# Nanobody mutations at the interface with an ArnR1-like domain

The target was an ArnR1-like winged helix-turn-helix domain-containing protein from Nitrososphaeria.

Target sequence: MDKRNRFEIVADILTVLEREGAMYKTQIANKCNLDTRMLGRYIDMLLDARLITHDPDQPRAFIITDEGRRYLILYRRIKQMLSDYEFNLH

Starting nanobody, numbered sequentially along the chain: QVQLQESGGGLVQAGGSLRLSCAASGNILRIAVMGWYRQAPGKERELVASITFDGRTGYADSVKGRFTISRDNAKNTVYLQMNSLKPEDTAVYYCAALTFEGVLSGRPRSDAYDYWGQGTQVTVSS

Backbone model:
């Protein structure tokens, strides 16, 4: 059973694309330990949010966008900030 | 953006229960915190409960032990279970969302949510 929440899965997918460049859906599924149905849902979400796009040279492959790279930076900072403090402390 | 739609409000007798729902849609991957605020007539809007993207919860002292916030990630929906309701819980309840950018901006979390629902009325009769 996959114990990752959706935000961890999104970050995993974007990290793989940032590191590896353009990848096909099956390659992403393997690297991120996702079944095909789950991955399809995440790809749709990431395309809608413009965090990934189709590679212009390989239209069936996906690449991370500049927005996706910025998302990773924000995600990592927020995760660290929340890890360092109790959220409900003001 | 992000759209938030509340439901579940209504009239209930003191001691009763209600469950509020807030469905989120749009660019939800940037939402760091979802929360419930309430505003009674003539009073300032106040934070009731919050839940972070990684599942941490927080509550106002006035509702601790009576209210529970939860989230269904598959439905992108946040719930507020309100038990042991009192007349002083009467208010318009608003769902709100704070983005990753909003958290990092340094604004006070209690007042500075980026997106708001239209509100749902909760009325508790004595």

All structures and binding changes described here were computed from predicted interfaces, and none was measured.

## The binder loops and the target's helices

The first mutation was F100->W, in the binder's CDR3, where the phenylalanine lay against target Y71, L74, Y75 and I78. The predicted result for binding was parity with the starting design, which remained the reference, the design to which each mutation was applied and compared. Tryptophan reached the same residues, although binder R30 lost contact with target Y71. This patch apparently accepted a larger ring without rewarding it.

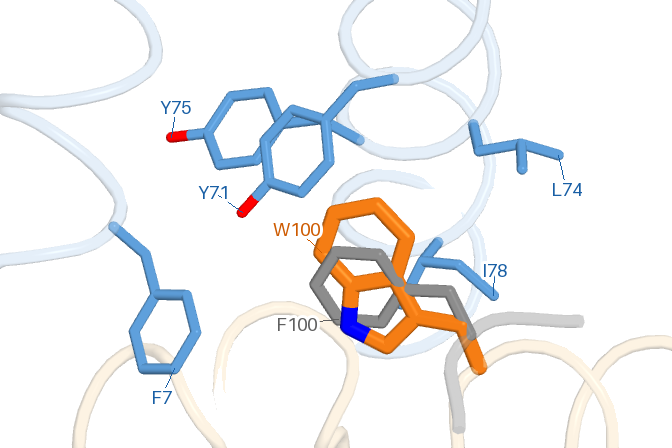
F100->W beside target Y71, L74, Y75 and I78, with the old side chain in gray, the new one in orange and target residues in blue. Dashes in these pictures mark polar contacts in a single prediction; a bond that most other predictions lack is treated as absent in the text.

In CDR1, I28->V shortened a side chain that only grazed target R6 and F7. The mutant's predicted binding was judged about equivalent to that of the reference, which was retained. Valine made the same marginal contacts, so the missing carbon probably had contributed little.

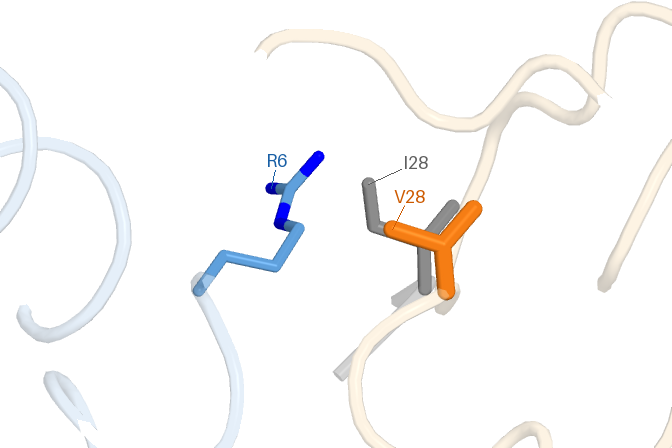
I28->V near target R6.

The mutation L29->R replaced a CDR1 leucine that rested against target M45 and Y71 and hydrogen-bonded to Y71 through its backbone. The change was predicted to hurt binding severely and was dropped. The mutant could not be placed reliably on the target. A likely cause was the cost of burying a charged group among hydrophobic side chains.

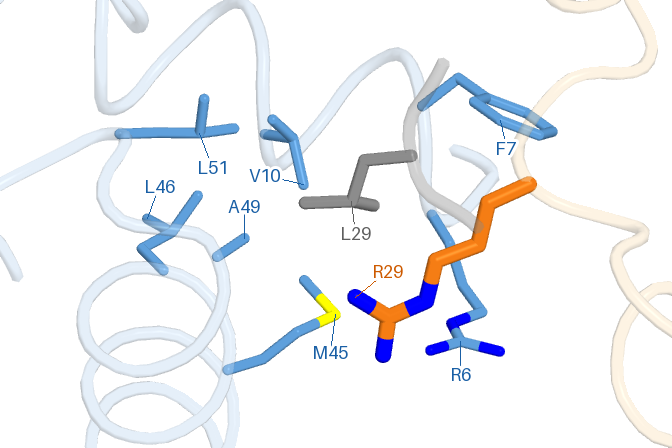
L29->R among target F7, V10, M45, L46 and L51.

In CDR2, F53->S removed a ring that contacted target F7, Y75, I78, K79 and L82. All told, the mutant was expected to bind far more weakly, and F53 stayed. No dependable structure of the complex emerged. Serine, being small and polar, presumably left bare the broad nonpolar surface that the ring had covered.

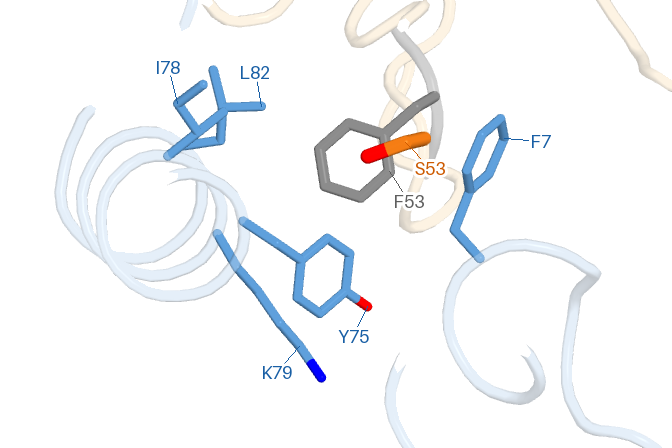
F53->S facing target F7, Y75, I78, K79 and L82.

The CDR3 mutation L104->D exchanged a leucine lying against target R77 and I78 for an acid. In the prediction, this mutant bound much less strongly than the reference and was discarded. Its position on the target was uncertain. Although aspartate can pair with arginine, the result suggested that nonpolar contact with I78 and the stem of R77 mattered more.

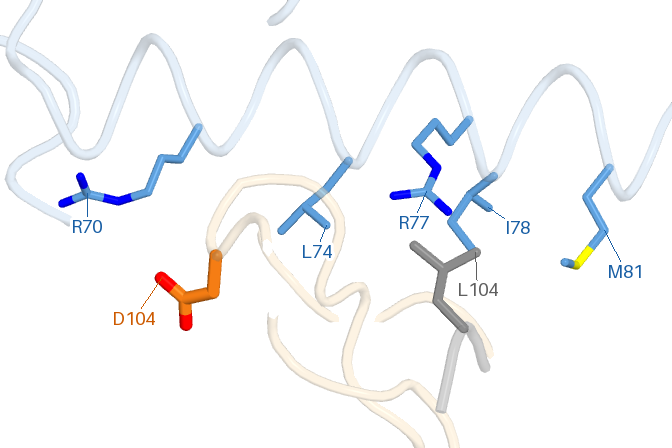
L104->D overlaid on the reference pose, near target L74, R77, I78 and M81.

With L29->H, an imidazole ring replaced the binder leucine adjoining target M45 and Y71. This mutant underperformed the reference in predicted binding and was set aside. It had no well-defined binding geometry. The loss was smaller than with arginine, but a flat, polar ring still seemed a poor substitute for an aliphatic chain.

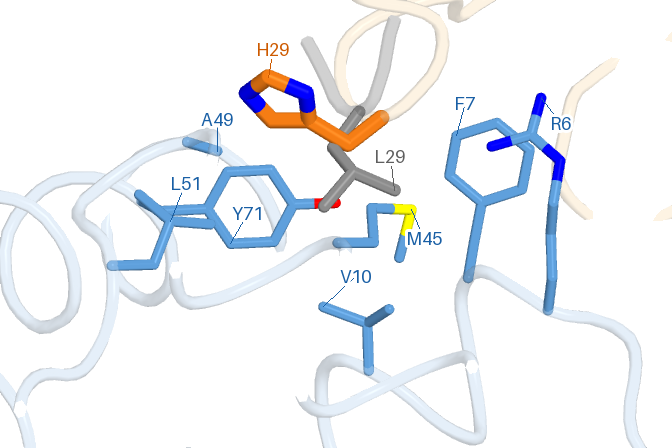
L29->H among target F7, V10, M45 and Y71.

The mutation L29->Y put a larger aromatic ring at the same contact with target M45 and Y71. The computed result was a loss of binding relative to the reference, so leucine stayed. Again the arrangement of the complex was unresolved. Tyrosine offers ample nonpolar surface, which suggested that size and shape also counted here.

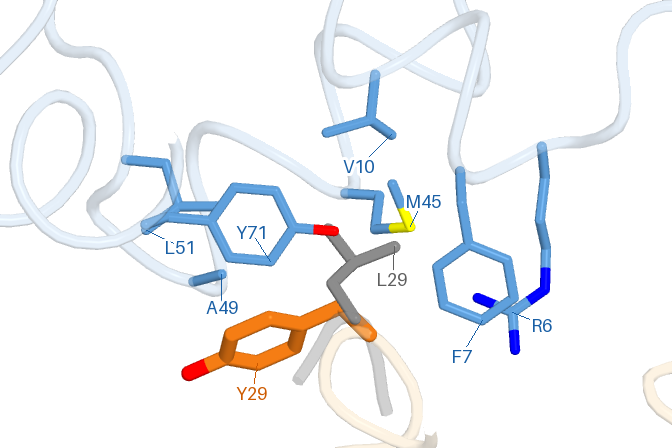
L29->Y among target F7, V10, M45 and Y71.

## The edges of the interface and the target's C-terminal region

The mutation I28->M placed a longer, unbranched side chain where the binder's isoleucine brushed target R6 and F7. Its predicted binding was judged better, and the mutant became the new reference. Methionine touched those residues just as lightly, so the contacts did not explain the gain.

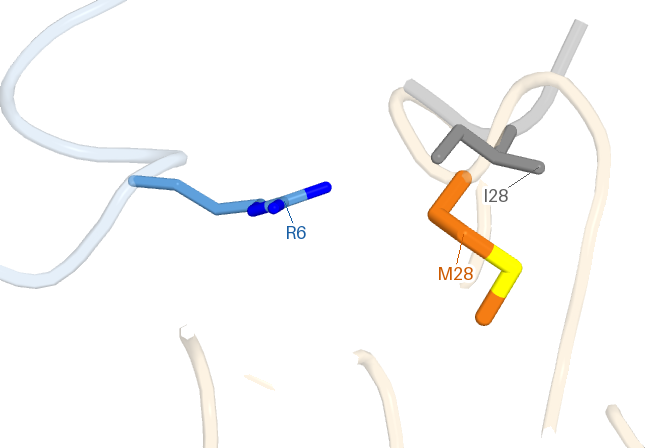
I28->M near target R6.

On this M28 background, I31->V trimmed a CDR1 residue that had only glancing contact with target F7. The change was roughly neutral for predicted binding and was not kept. Valine retained the faint contact, consistent with a position that bore little of the interface.

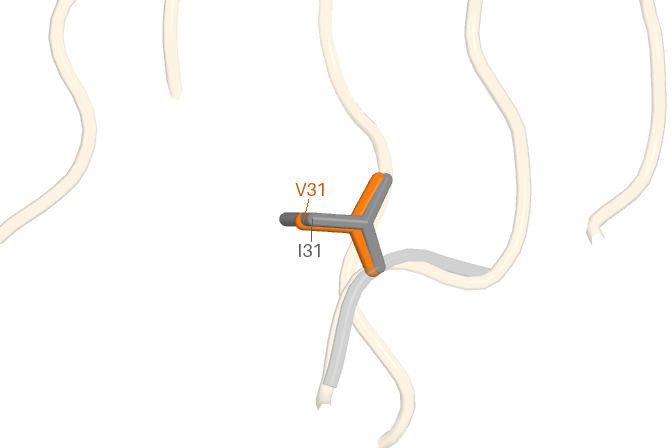
I31->V, with no target residue close enough to be drawn.

In CDR2, S50->W greatly enlarged a residue that scarcely reached target L89. Overall, the mutant was expected to bind no differently, and the reference stood. Tryptophan did settle against target L89 and H90. These residues lie in the loop at the end of the chain, whose possible mobility may have limited the value of added contact.

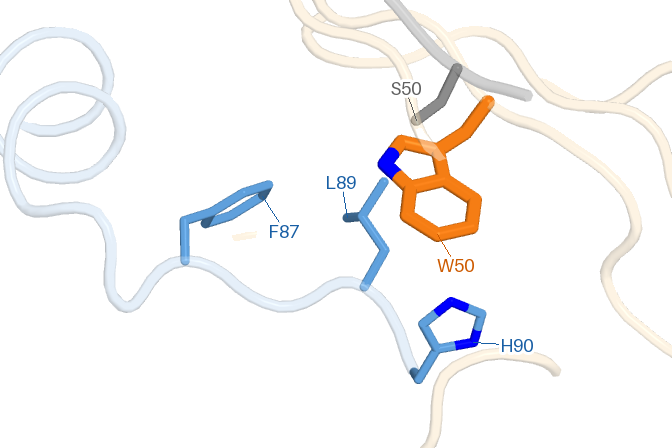
S50->W beside target F87, L89 and H90.

The CDR3 mutation V103->H replaced a valine that touched target I78 and M81 in the reference. The mutant was modelled as binding less strongly and was rejected. No trustworthy placement was found for it. Both target partners were hydrophobic and probably offered little to compensate for stripping water from histidine's nitrogens.

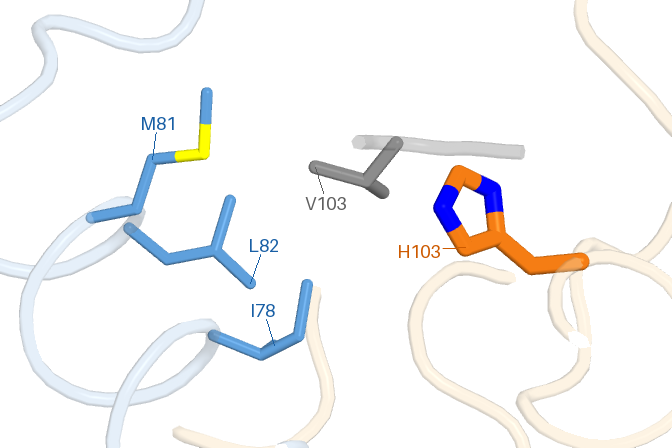
V103->H overlaid on the reference pose, near target I78, M81 and L82.

The mutation G58->N added a side chain where the CDR2 glycine made only slight contact with target L89. This mutant approximately matched the reference in predicted binding and was not adopted. Asparagine likewise only skimmed L89, so there appeared to be room for the amide but no useful partner.

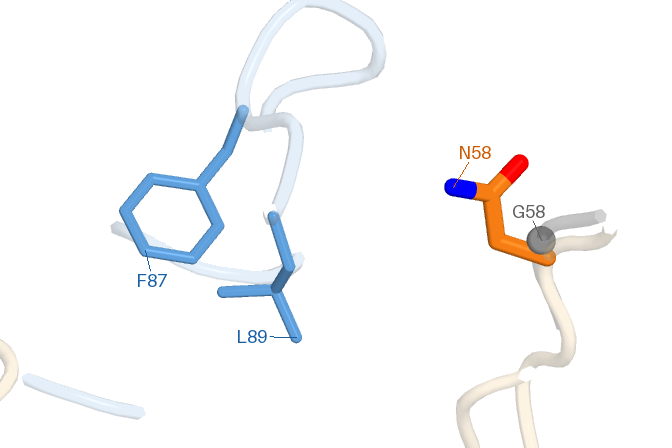
G58->N near target F87 and L89.

The mutation L29->Y was then made on the M28 background, where the binder's leucine still met target M45 and Y71. The predicted result was a loss of binding relative to the reference, and leucine was retained. The complex again lacked a reliable geometry. Methionine next door had apparently not made the site receptive to a bulky ring.

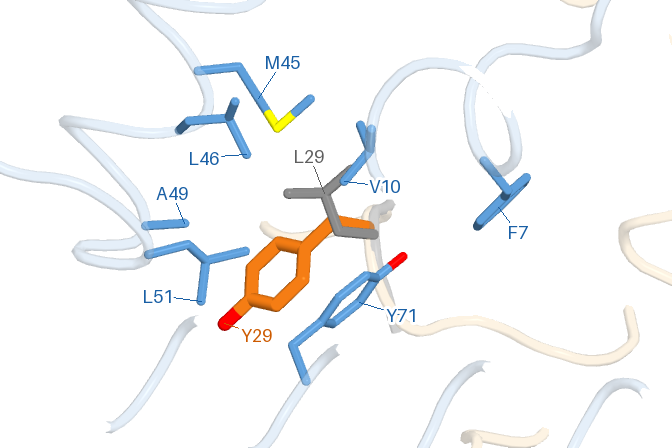
L29->Y among target F7, V10, M45, L46 and Y71.

In CDR2, Y59->I altered a residue with no persistent target contact. Predicted binding was judged about equivalent, leaving the reference unchanged. Isoleucine made no lasting contact either, which probably explained the indifference.

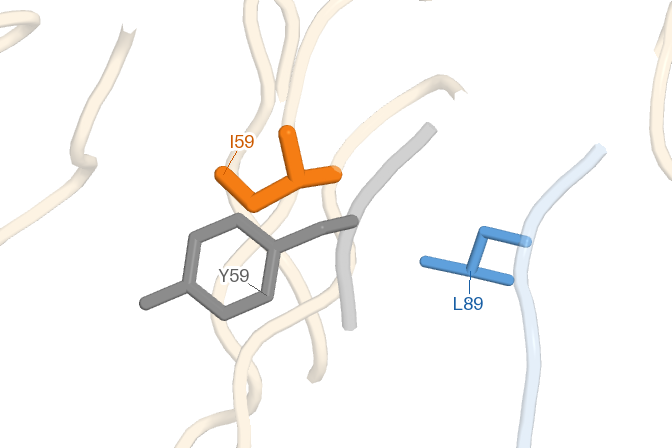
Y59->I with target L89.

## CDR1 and CDR3 around target M45, Y71 and I78

The mutation E101->S shortened a CDR3 glutamate that lay against target L74. The change was predicted to hurt binding greatly and was abandoned. The mutant's placement was unreliable, and the modest original contact did not readily account for so large a loss. Glutamate may have helped to shape CDR3, or its charge may have suited the nearby basic residues of the target.

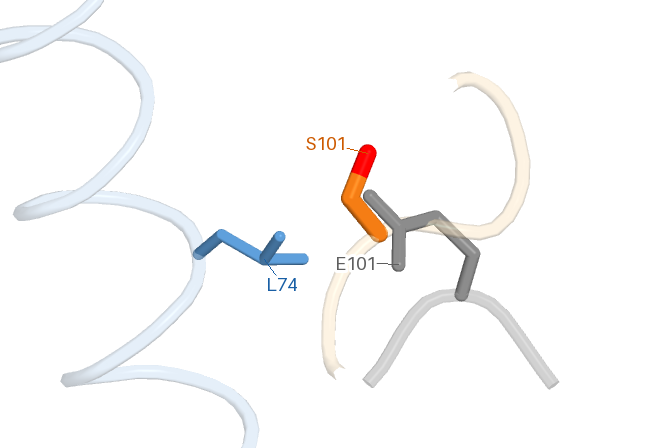
E101->S overlaid on the reference pose, beside target L74.

In CDR1, N27->H replaced an asparagine that only lightly touched target A49. All told, the mutant was expected to bind far more weakly, so N27 stayed. No convincing complex was obtained. The light contact explained little, although a ring may have been too bulky beside the target helix or may have disturbed the binder loop.

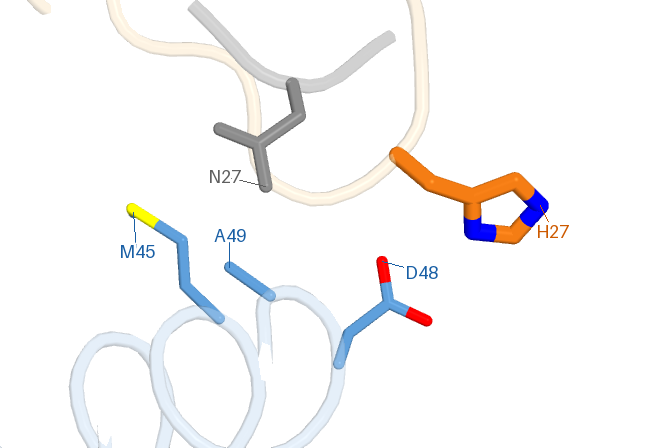
N27->H overlaid on the reference pose, near target M45, D48 and A49.

The mutation L29->I moved the branch point of the binder side chain that contacted target M45 and Y71. The mutant was predicted to bind more strongly and became the reference, now carrying M28 and I29. Isoleucine nestled against target F7, V10 and M45, giving up the packing with Y71 but keeping the backbone hydrogen bond to it.

The neighbouring contacts shifted as well. Binder N27 gained hydrogen bonds to target D48 and the M45 backbone, and binder R30 gained one to the target A49 backbone. Meanwhile, binder F100 lost contact with target L74, and binder V103 with target M81. A compact aliphatic chain seemed to suit this site where arginine, histidine and tyrosine had not, and isoleucine's shape may have seated CDR1 more favorably.

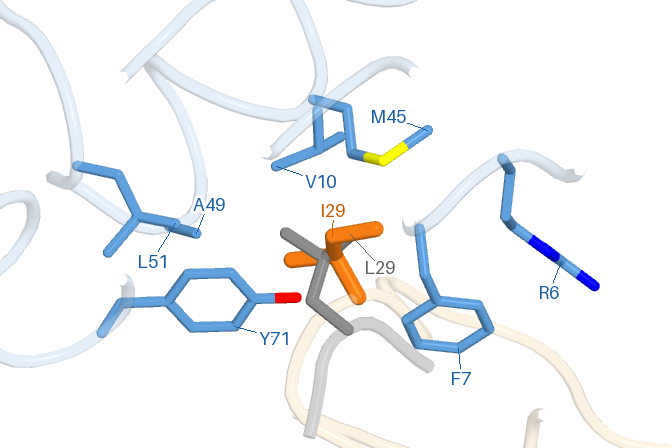
L29->I among target F7, V10, M45 and Y71.

The mutation V103->L lengthened the CDR3 valine, which now lay against target I78 and F87. This mutant outperformed the reference in predicted binding and took its place. Leucine kept both partners, and binder F53 picked up contact with target K79. The extra carbon probably filled the space better while remaining nonpolar, unlike the earlier histidine.

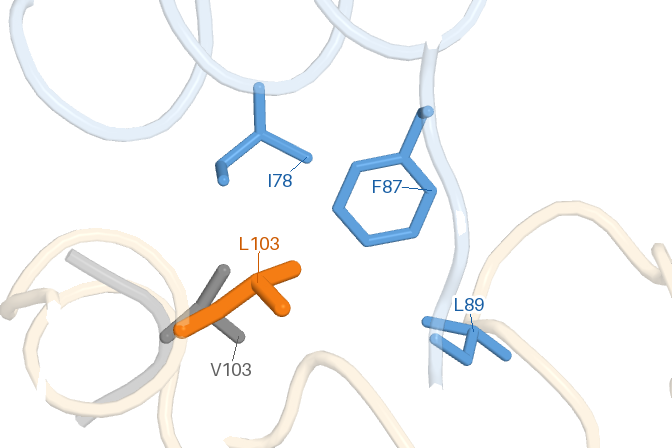
V103->L beside target I78, F87 and L89.

The mutation R30->F replaced a CDR1 arginine that lay against target A49 and Y71, hydrogen-bonded to the A49 backbone and formed a salt bridge with target E67. The computed result was a loss of binding relative to the reference, so R30 was kept. Phenylalanine contacted target A49, L51 and Y71 but could make neither polar interaction. Binder N27 also lost its hydrogen bonds to target M45 and D48, while binder R109 gained one to the target N88 backbone. The added nonpolar contact apparently did not repay the loss of the polar network around CDR1.

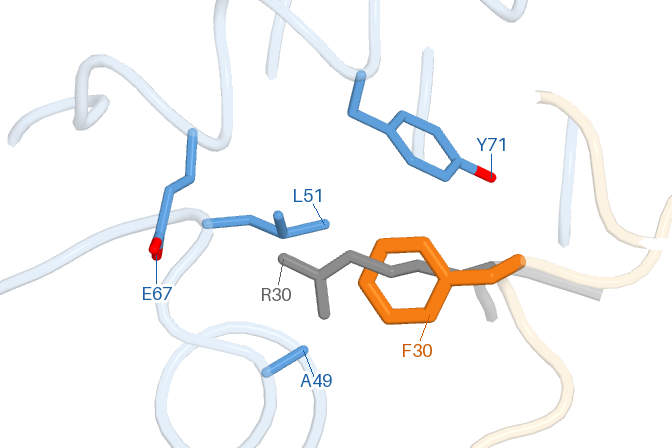
R30->F beside target A49, L51, E67 and Y71.

## What the target wants from a binder

The best design carried I28->M + L29->I + V103->L. It was predicted to bind far better than the starting nanobody, and its interface was modelled with confidence.

Final sequence: QVQLQESGGGLVQAGGSLRLSCAASGNMIRIAVMGWYRQAPGKERELVASITFDGRTGYADSVKGRFTISRDNAKNTVYLQMNSLKPEDTAVYYCAALTFEGLLSGRPRSDAYDYWGQGTQVTVSS

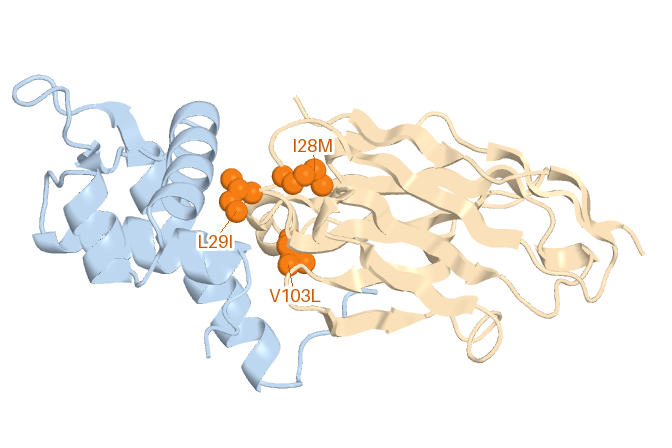
The whole final complex, with the target in pale blue, the binder in pale orange and the side chains that differ from the start as orange spheres.

The predictions favored hydrophobic coverage of the target's helices. Binder position 29 called for a compact aliphatic residue, with isoleucine the best tested, against target F7, V10 and M45. Binder F53 and F100 supplied aromatic surface around target F7, Y75 and I78, and tryptophan was tolerated at 100. Leucine suited binder position 103, against target I78 and F87, and position 104, against target L74, R77, I78 and M81.

Around this core, the predictions favored keeping binder N27, hydrogen-bonded to target D48 and the M45 backbone, and binder R30, paired with target E67 and the A49 backbone. They also preferred glutamate to serine at binder position 101 and methionine at 28, for reasons the contacts left unclear. Binder R56, N76 and R109 added hydrogen bonds to target L82, R6 and L89, respectively, but were not varied.

The substitutions tried at binder positions 31, 50, 58 and 59 made little predicted difference. The changes to avoid, by these predictions, were charged or polar replacements at 29, 53, 103 and 104, rings at 27 and 29, and trading the polar interactions of R30 for additional hydrophobic contact.